# Mutating a minibinder against an Acidimicrobiales DUF732 domain-containing protein

Target sequence: MTFRSLVLATVLVGGVLAGCGGDDRPSDAAWSVIWDGERGLVPTEAELTAGGRDLCDELVGLYRERFDDLMPTPSEGLDDAVDAWTEQAEQIAFECPTDPEILAAEYEALRRLEAEIDAGLAAG

Starting binder: DPFDFLEVLRNNPGKSPEFYREKYNRMKEEVDENLDRAGEGLEELKEIVAETEDDEAKRFLEAMLIFMSRRRRRRLRKRARRRRR

Structure prediction before any mutation:
């Protein structure tokens, strides 16, 4: 289910981006399917703690393969928010903090960015 | 030379994850400071990755290369949008 849904939505959006340098953007509804799939790749804070370095290493590989599928977004404002979100997720996986206070703060920042993206979608 | 820290990576870093984290943040700062110059640093990093024999170090350096190249591309795209406006 997850891969089939992501592939279908990605093909539609990715084809436009790869073939055109224009201003074609997906609708909020089409993009939200991609967003739900890609945000679901990020484990919870508890899962990351339990998975440790091995999970972080796996996530680095996963994120470098998948997060470009989020572009383009429905708007330039969402482009910027999604860029910030992906960079935060990438940084968490790369740094793989073991200090629980650092990890919690970084996850709070990540979840705040998710809320900003969700609010931007709802406003549109 | 703002990218002199990359030479340390070439000497078989075999270092703690803390060491790689520190270099990641320094590279991030250099990309943010000067997008055009950062291209030279990323090319140097690519060469370091190719020369790195330790599999674990190589994985960290490859991830740094990919993520920082994407960070630079995102910033260049944003700069281009501002210049059109």
């Amino acid at each position: 289910m997850t891969f089939r849904s992501l592939v279908l939505a990605t093909v539609l959006v990715g084809g436009v981006l790869a073939g055109c340098g224009g201003d074609d953007r997906p609708s909020d509804a089409a993009w939200s399917v991609i967003w739900d799939g890609e945000r679901g790749l990020v484990p919870t804070e508890a899962e990351l703690t339990a998975g440790g370095r091995d999970l972080c290493d796996e996530l680095v590989g996963l994120y470098r393969e998948r997060f470009d599928d989020l572009m383009p977004t429905p708007s330039e404002g969402l482009d910027d928010a999604v860029d910030a979100w992906t960079e935060q997720a990438e940084q968490i996986a790369f740094e793989c903090p073991t200090d629980p206070e650092i990890l919690a703060a970084e996850y709070e920042a990540l979840r705040r960015l998710e809320a900003e993206i969700d609010a931007g979608l709802a406003a549109g | 030379d703002p990218f002199d820290f990359l030479e340390v990576l070439r000497n078989n870093p075999g270092k703690s994850p803390e060491f790689y984290r520190e270099k990641y943040n320094r590279m991030k700062e250099e990309v943010d400071e000067n997008l055009d110059r950062a291209g030279e640093g990323l090319e140097e990093l690519k060469e370091i990755v190719a020369e790195t024999e330790d599999d674990e170090a190589k994985r960290f350096l490859e991830a740094m290369l990919i993520f920082m190249s994407r960070r630079r591309r995102r910033r260049l795209r944003k700069r281009a949008r501002r210049r059109r406006r």

All structures and effects described here came from computational prediction rather than measurement.

## A38S and A63I

This pair greatly improved predicted binding over the starting design and became the incumbent. On binder helix 4, Ala63 had touched only target Phe94, whereas Ile63 also reached Asp57 and Val60. The pose shifted, and binder Arg21 replaced Arg59 as the salt-bridge partner of target Asp57. Position 38 made no steady contact in either form, so fuller hydrophobic packing by isoleucine seemed the likelier cause, though neither mutation was tested alone.

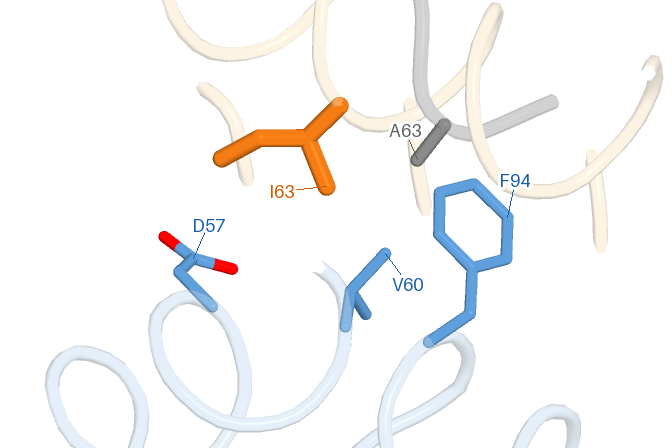
A63I with target Asp57, Val60 and Phe94, showing the old side chain in gray, the new in orange and target residues in blue. In every panel, a dashed line is a polar contact in that particular model; some don't hold up in repeat predictions, and the text doesn't count them.

## N25D

Introduced into the incumbent, N25D produced no net change in predicted binding and was dropped. Asn25, on binder helix 2, had rested against target Glu95. Aspartate lost that contact, suggesting it contributed little.

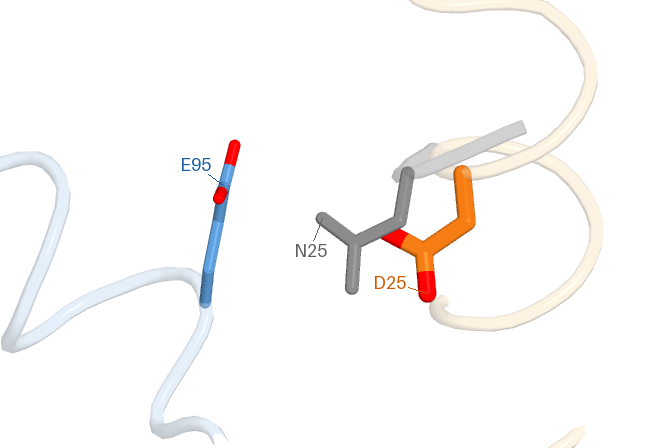
N25D with target Glu95.

## F60L

For F60L, predicted binding deteriorated sharply relative to the incumbent, which stayed. Binder Phe60 had packed from helix 4 against target Phe94, and the mutant could not be placed reliably. The smaller leucine may have supported that patch too poorly in this particular background.

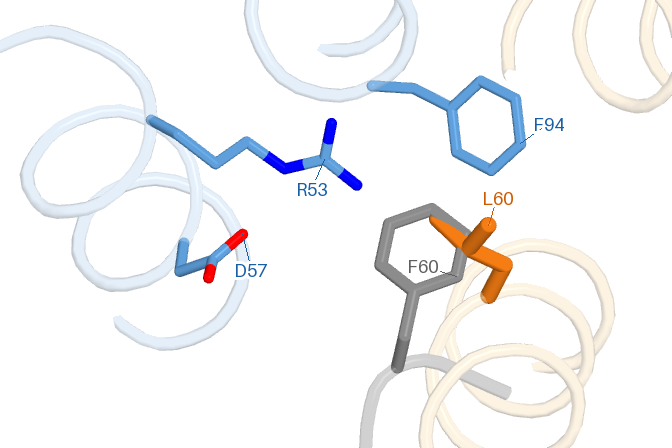
F60L with target Arg53, Asp57 and Phe94.

## N25E and R81G

What this mutant did to predicted binding was reduce it severely, so it was discarded. Binder Glu25 put a negative charge beside target Glu95. Near the end of helix 4, Gly81 gave up arginine's packing against target Asp79 and its salt bridges to Asp80 and Asp83. Repulsion, lost attraction and a floppier helix could each have contributed.

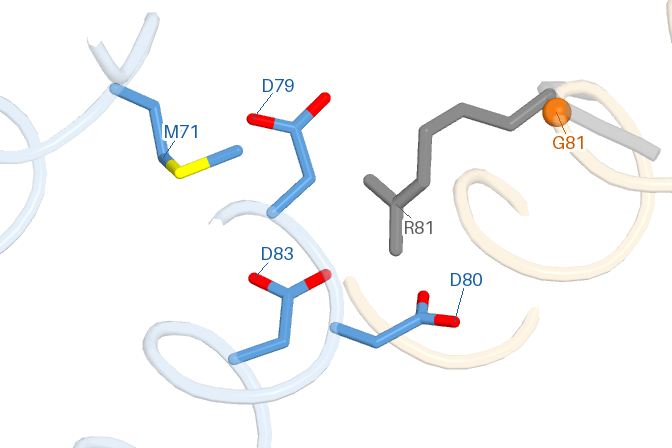
R81G with target Met71, Asp79, Asp80 and Asp83.

## E18K, M64N, R73L and R77K

Added to the incumbent, these produced a large predicted loss in binding and were rejected. No dependable pose emerged, leaving only the old contacts as clues. Binder Glu18, Arg73 and Arg77 had formed salt bridges with target Arg53, Asp68 and Asp83, respectively, while binder Met64 lay against target Phe94. Reversing one charge, removing another and putting a polar amide by the aromatic ring were all plausible costs.

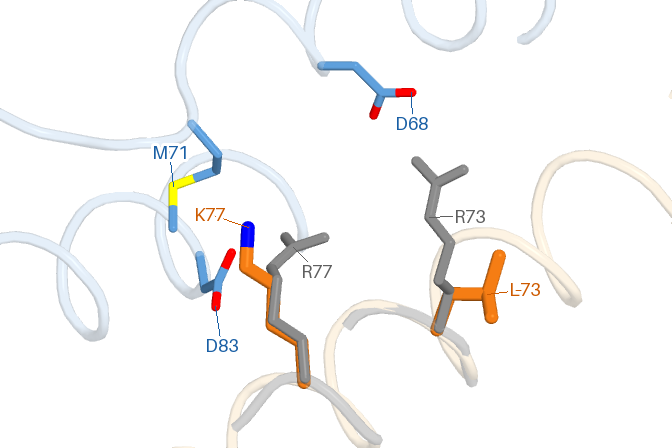
R77K and R73L, overlaid on the earlier design's pose, with target Asp68, Met71 and Asp83.

## E18Q and R77Q

With these glutamines, modelled binding fell far below the incumbent's, and neither was kept. Binder Gln18 held target Arg53 by a hydrogen bond in place of a salt bridge, and binder Gln77 lost the bridge to target Asp83. Polarity apparently could not substitute for charge at one or both sites.

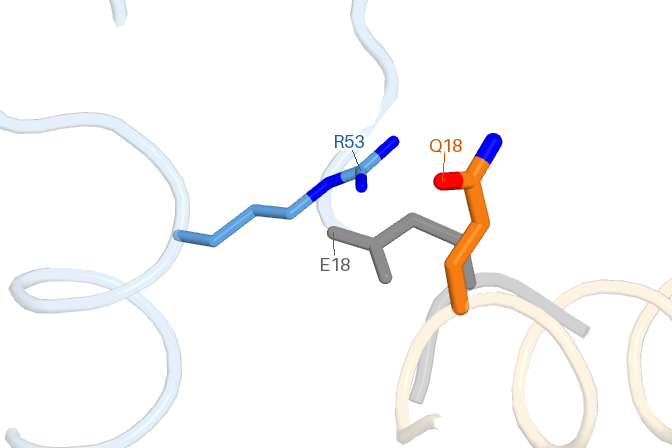
E18Q with target Arg53.

## K28Y, M64W, I66W and R74Y

This set greatly reduced predicted binding and was abandoned without yielding a trustworthy pose. Binder Lys28 had paired with target Glu95, and binder Arg74 with target Glu87 and Glu90, salt bridges that tyrosine cannot make. The tryptophans may also have been too bulky where binder Met64 had met target Phe94 and binder Ile66 had met target Val60 and Arg64.

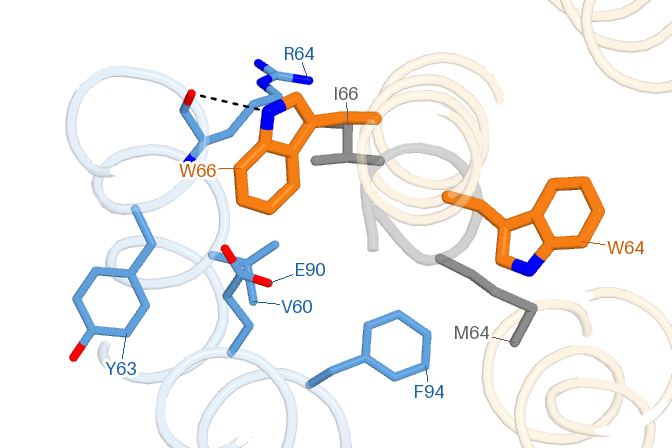
I66W and M64W with target Val60, Tyr63, Arg64, Glu90 and Phe94.

## D1M, L35P, S38A and I63A

Placed in the incumbent, these produced a steep loss in computed binding and were not retained. Binder Ala63 kept target Phe94 but no longer reached Asp57 or Val60. The pose shifted, and binder Arg21 lost its bridge to target Asp57. That fitted a benefit from isoleucine, but Pro35 could also have disrupted binder helix 3 without touching the target.

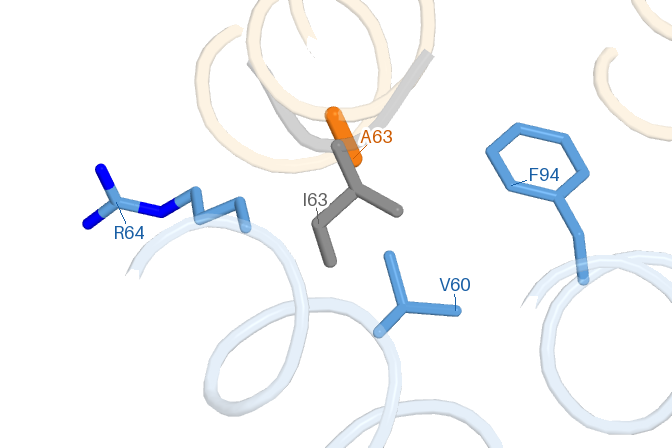
I63A, with the old binder overlaid on the new pose, beside target Val60, Arg64 and Phe94.

## F67I and R77E

For this pair, predicted binding deteriorated badly, leaving the incumbent in place. The mutant's pose was uncertain. Binder Phe67 had spanned target Glu90, Gln91 and Phe94, a surface isoleucine probably covered less well. Binder Glu77 also brought a negative charge to a site that had paired with target Asp83.

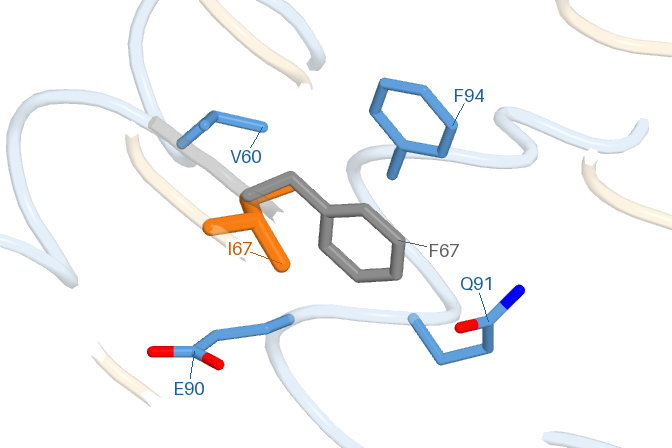
F67I with target Val60, Glu90, Gln91 and Phe94.

## R82M

What R82M did to predicted binding was essentially nothing, and the incumbent stayed. Neither side chain at this helix 4 position steadily touched the target, so its charge appeared dispensable.

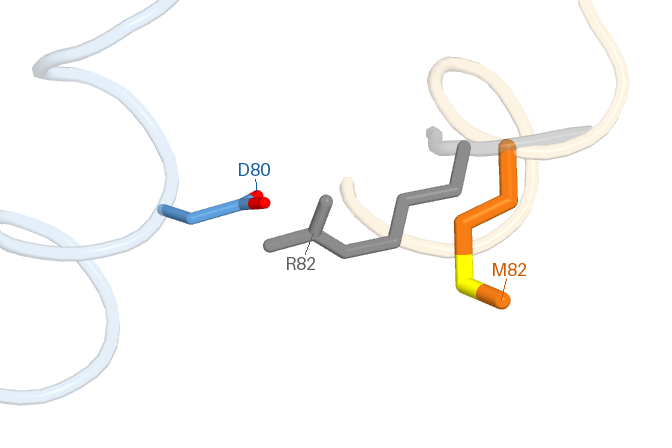
R82M with target Asp80.

## F60L, I63P, F67I and R74L

Introduced together, these produced a large loss in predicted binding and were rejected, with no reliable pose to inspect. Binder Phe60, Ile63 and Phe67 had all contacted target Phe94, while binder Arg74 had bridged to target Glu87 and Glu90. Besides altering those contacts, the mutant put proline, which lacks a backbone hydrogen-bond donor, inside helix 4 and may have distorted it.

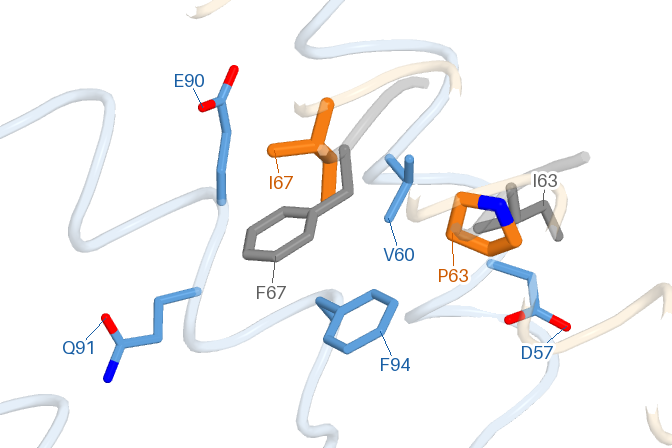
F67I and I63P with target Asp57, Val60, Glu90, Gln91 and Phe94.

## I66E

With I66E, expected binding deteriorated relative to the incumbent, so isoleucine stayed. Binder Glu66 still leaned on target Arg64 and gained a salt bridge to it, but lost contact with target Val60. The ion pair apparently did not repay the lost hydrophobic packing.

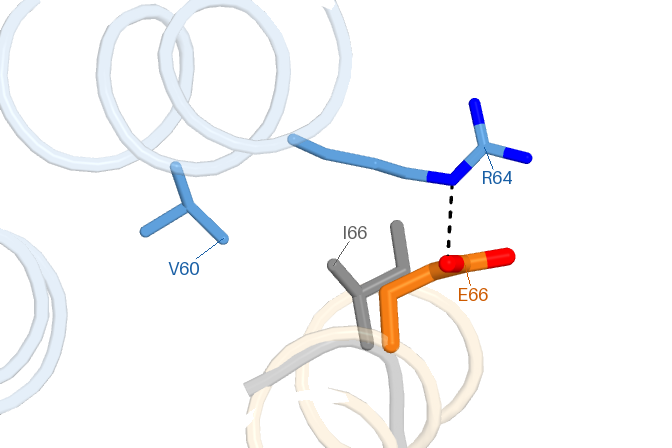
I66E with target Val60 and Arg64.

## R74S

R74S did almost nothing to predicted binding and was not adopted. Binder Ser74 traded salt bridges with target Glu87 and Glu90 for a hydrogen bond to Glu87. Binder Lys78 picked up a bridge to that same glutamate, so neighboring charges may have compensated.

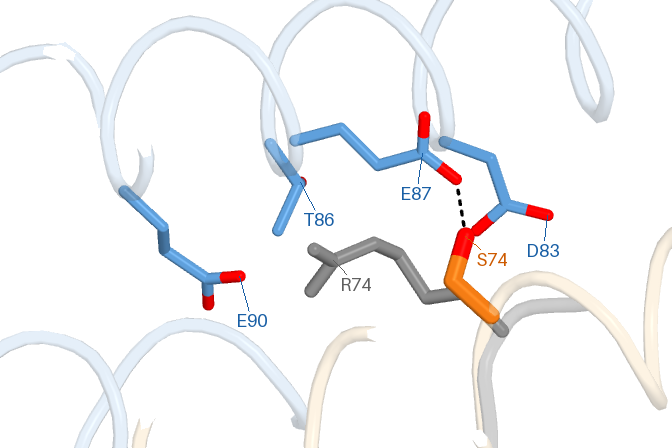
R74S with target Asp83, Thr86, Glu87 and Glu90.

## K15Q, G41A, F60L and R71L

Introduced into the incumbent, these produced a gain in predicted binding, and all were carried forward. Binder Leu71 still packed against target Glu87, but lost arginine's salt bridge to it and hydrogen bond to Gln91. Binder Tyr24, Asn25 and Lys28 now engaged target Gln91 instead, while binder Arg21 moved away from the like-charged target Arg53 and lost its bridge to Asp57.

Binder Leu60 maintained contact with target Phe94 despite having been so damaging alone, which suggested that its effect depended on context. Binder Gln15 and Ala41 made no steady target contact, though alanine may have stabilized helix 3. No single mutation could be credited.

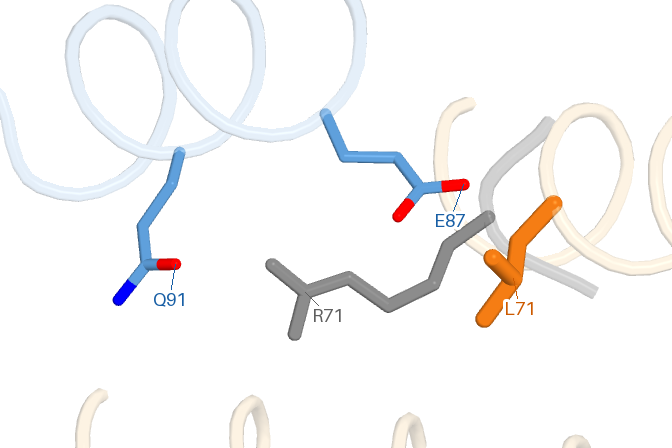
R71L with target Glu87 and Gln91.

## V31I

For V31I, modelled binding improved, and the mutant became the incumbent. Neither residue at this helix 2 position steadily touched the target, and the contacts did not explain the gain. Better packing within the binder was one possibility.

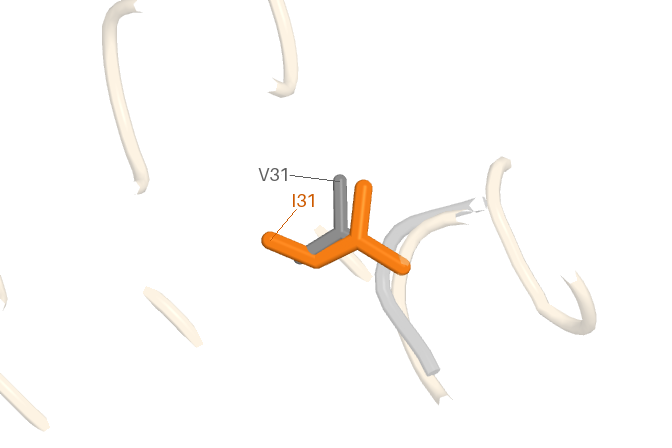
V31I, with no target residue near enough to draw.

## K78R

K78R left predicted binding essentially where it was and was dropped. Binder Lys78 had formed a salt bridge with target Asp80, which arginine only grazed. Binder Arg82 took over that bridge while binder Arg77 lost its own to target Asp83, an apparently neutral reshuffling along helix 4.

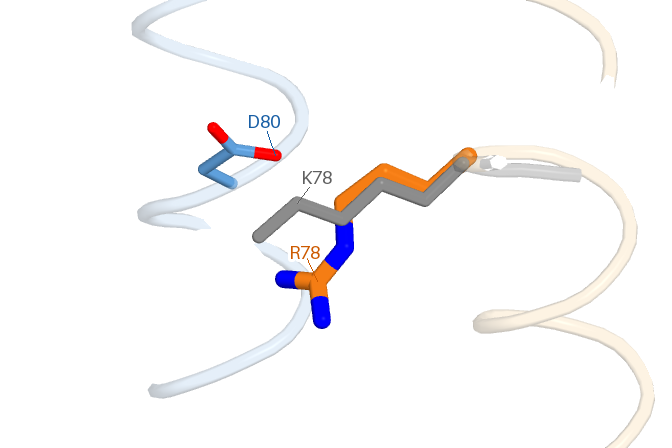
K78R with target Asp80.

## What the predictions favored

The best design carried K15Q, V31I, A38S, G41A, F60L, A63I and R71L, and was predicted to bind far better than the start.

Final binder: DPFDFLEVLRNNPGQSPEFYREKYNRMKEEIDENLDRSGEALEELKEIVAETEDDEAKRLLEIMLIFMSRLRRRRLRKRARRRRR

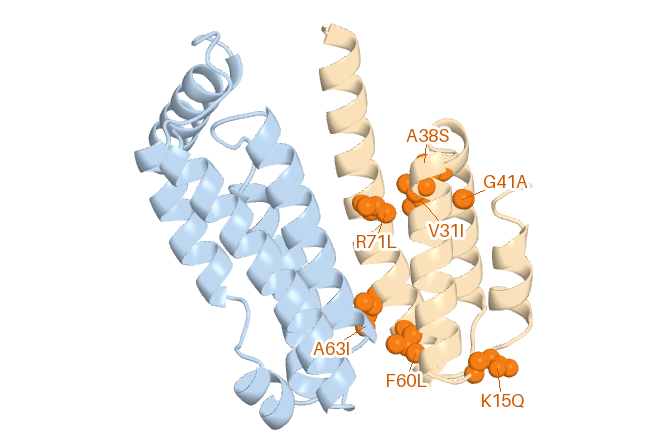
The final complex, with the target pale blue, the binder pale orange and side chains that differ from the start as orange spheres.

The predictions favored a hydrophobic face on binder helix 4 covering target Phe94 and Val60, built from Ile63, Met64, Ile66 and Phe67. Position 60 accepted leucine only alongside other changes. From helix 2, binder Tyr20 and Tyr24 added aromatic packing on target Phe94, and binder Lys28 hydrogen-bonded to target Gln91.

Farther along helix 4, they favored positive side chains at positions 70, 73, 77 and 81, facing target Asp68, Asp79, Asp80, Asp83 and Glu90, although that evidence came from contacts and combined mutations. Arginine was replaceable at binder positions 71, 74 and 82.

They argued against trading packing for charge at binder position 66 and, less directly, against acids facing acids, helical prolines, and shrinking or overfilling the hydrophobic face.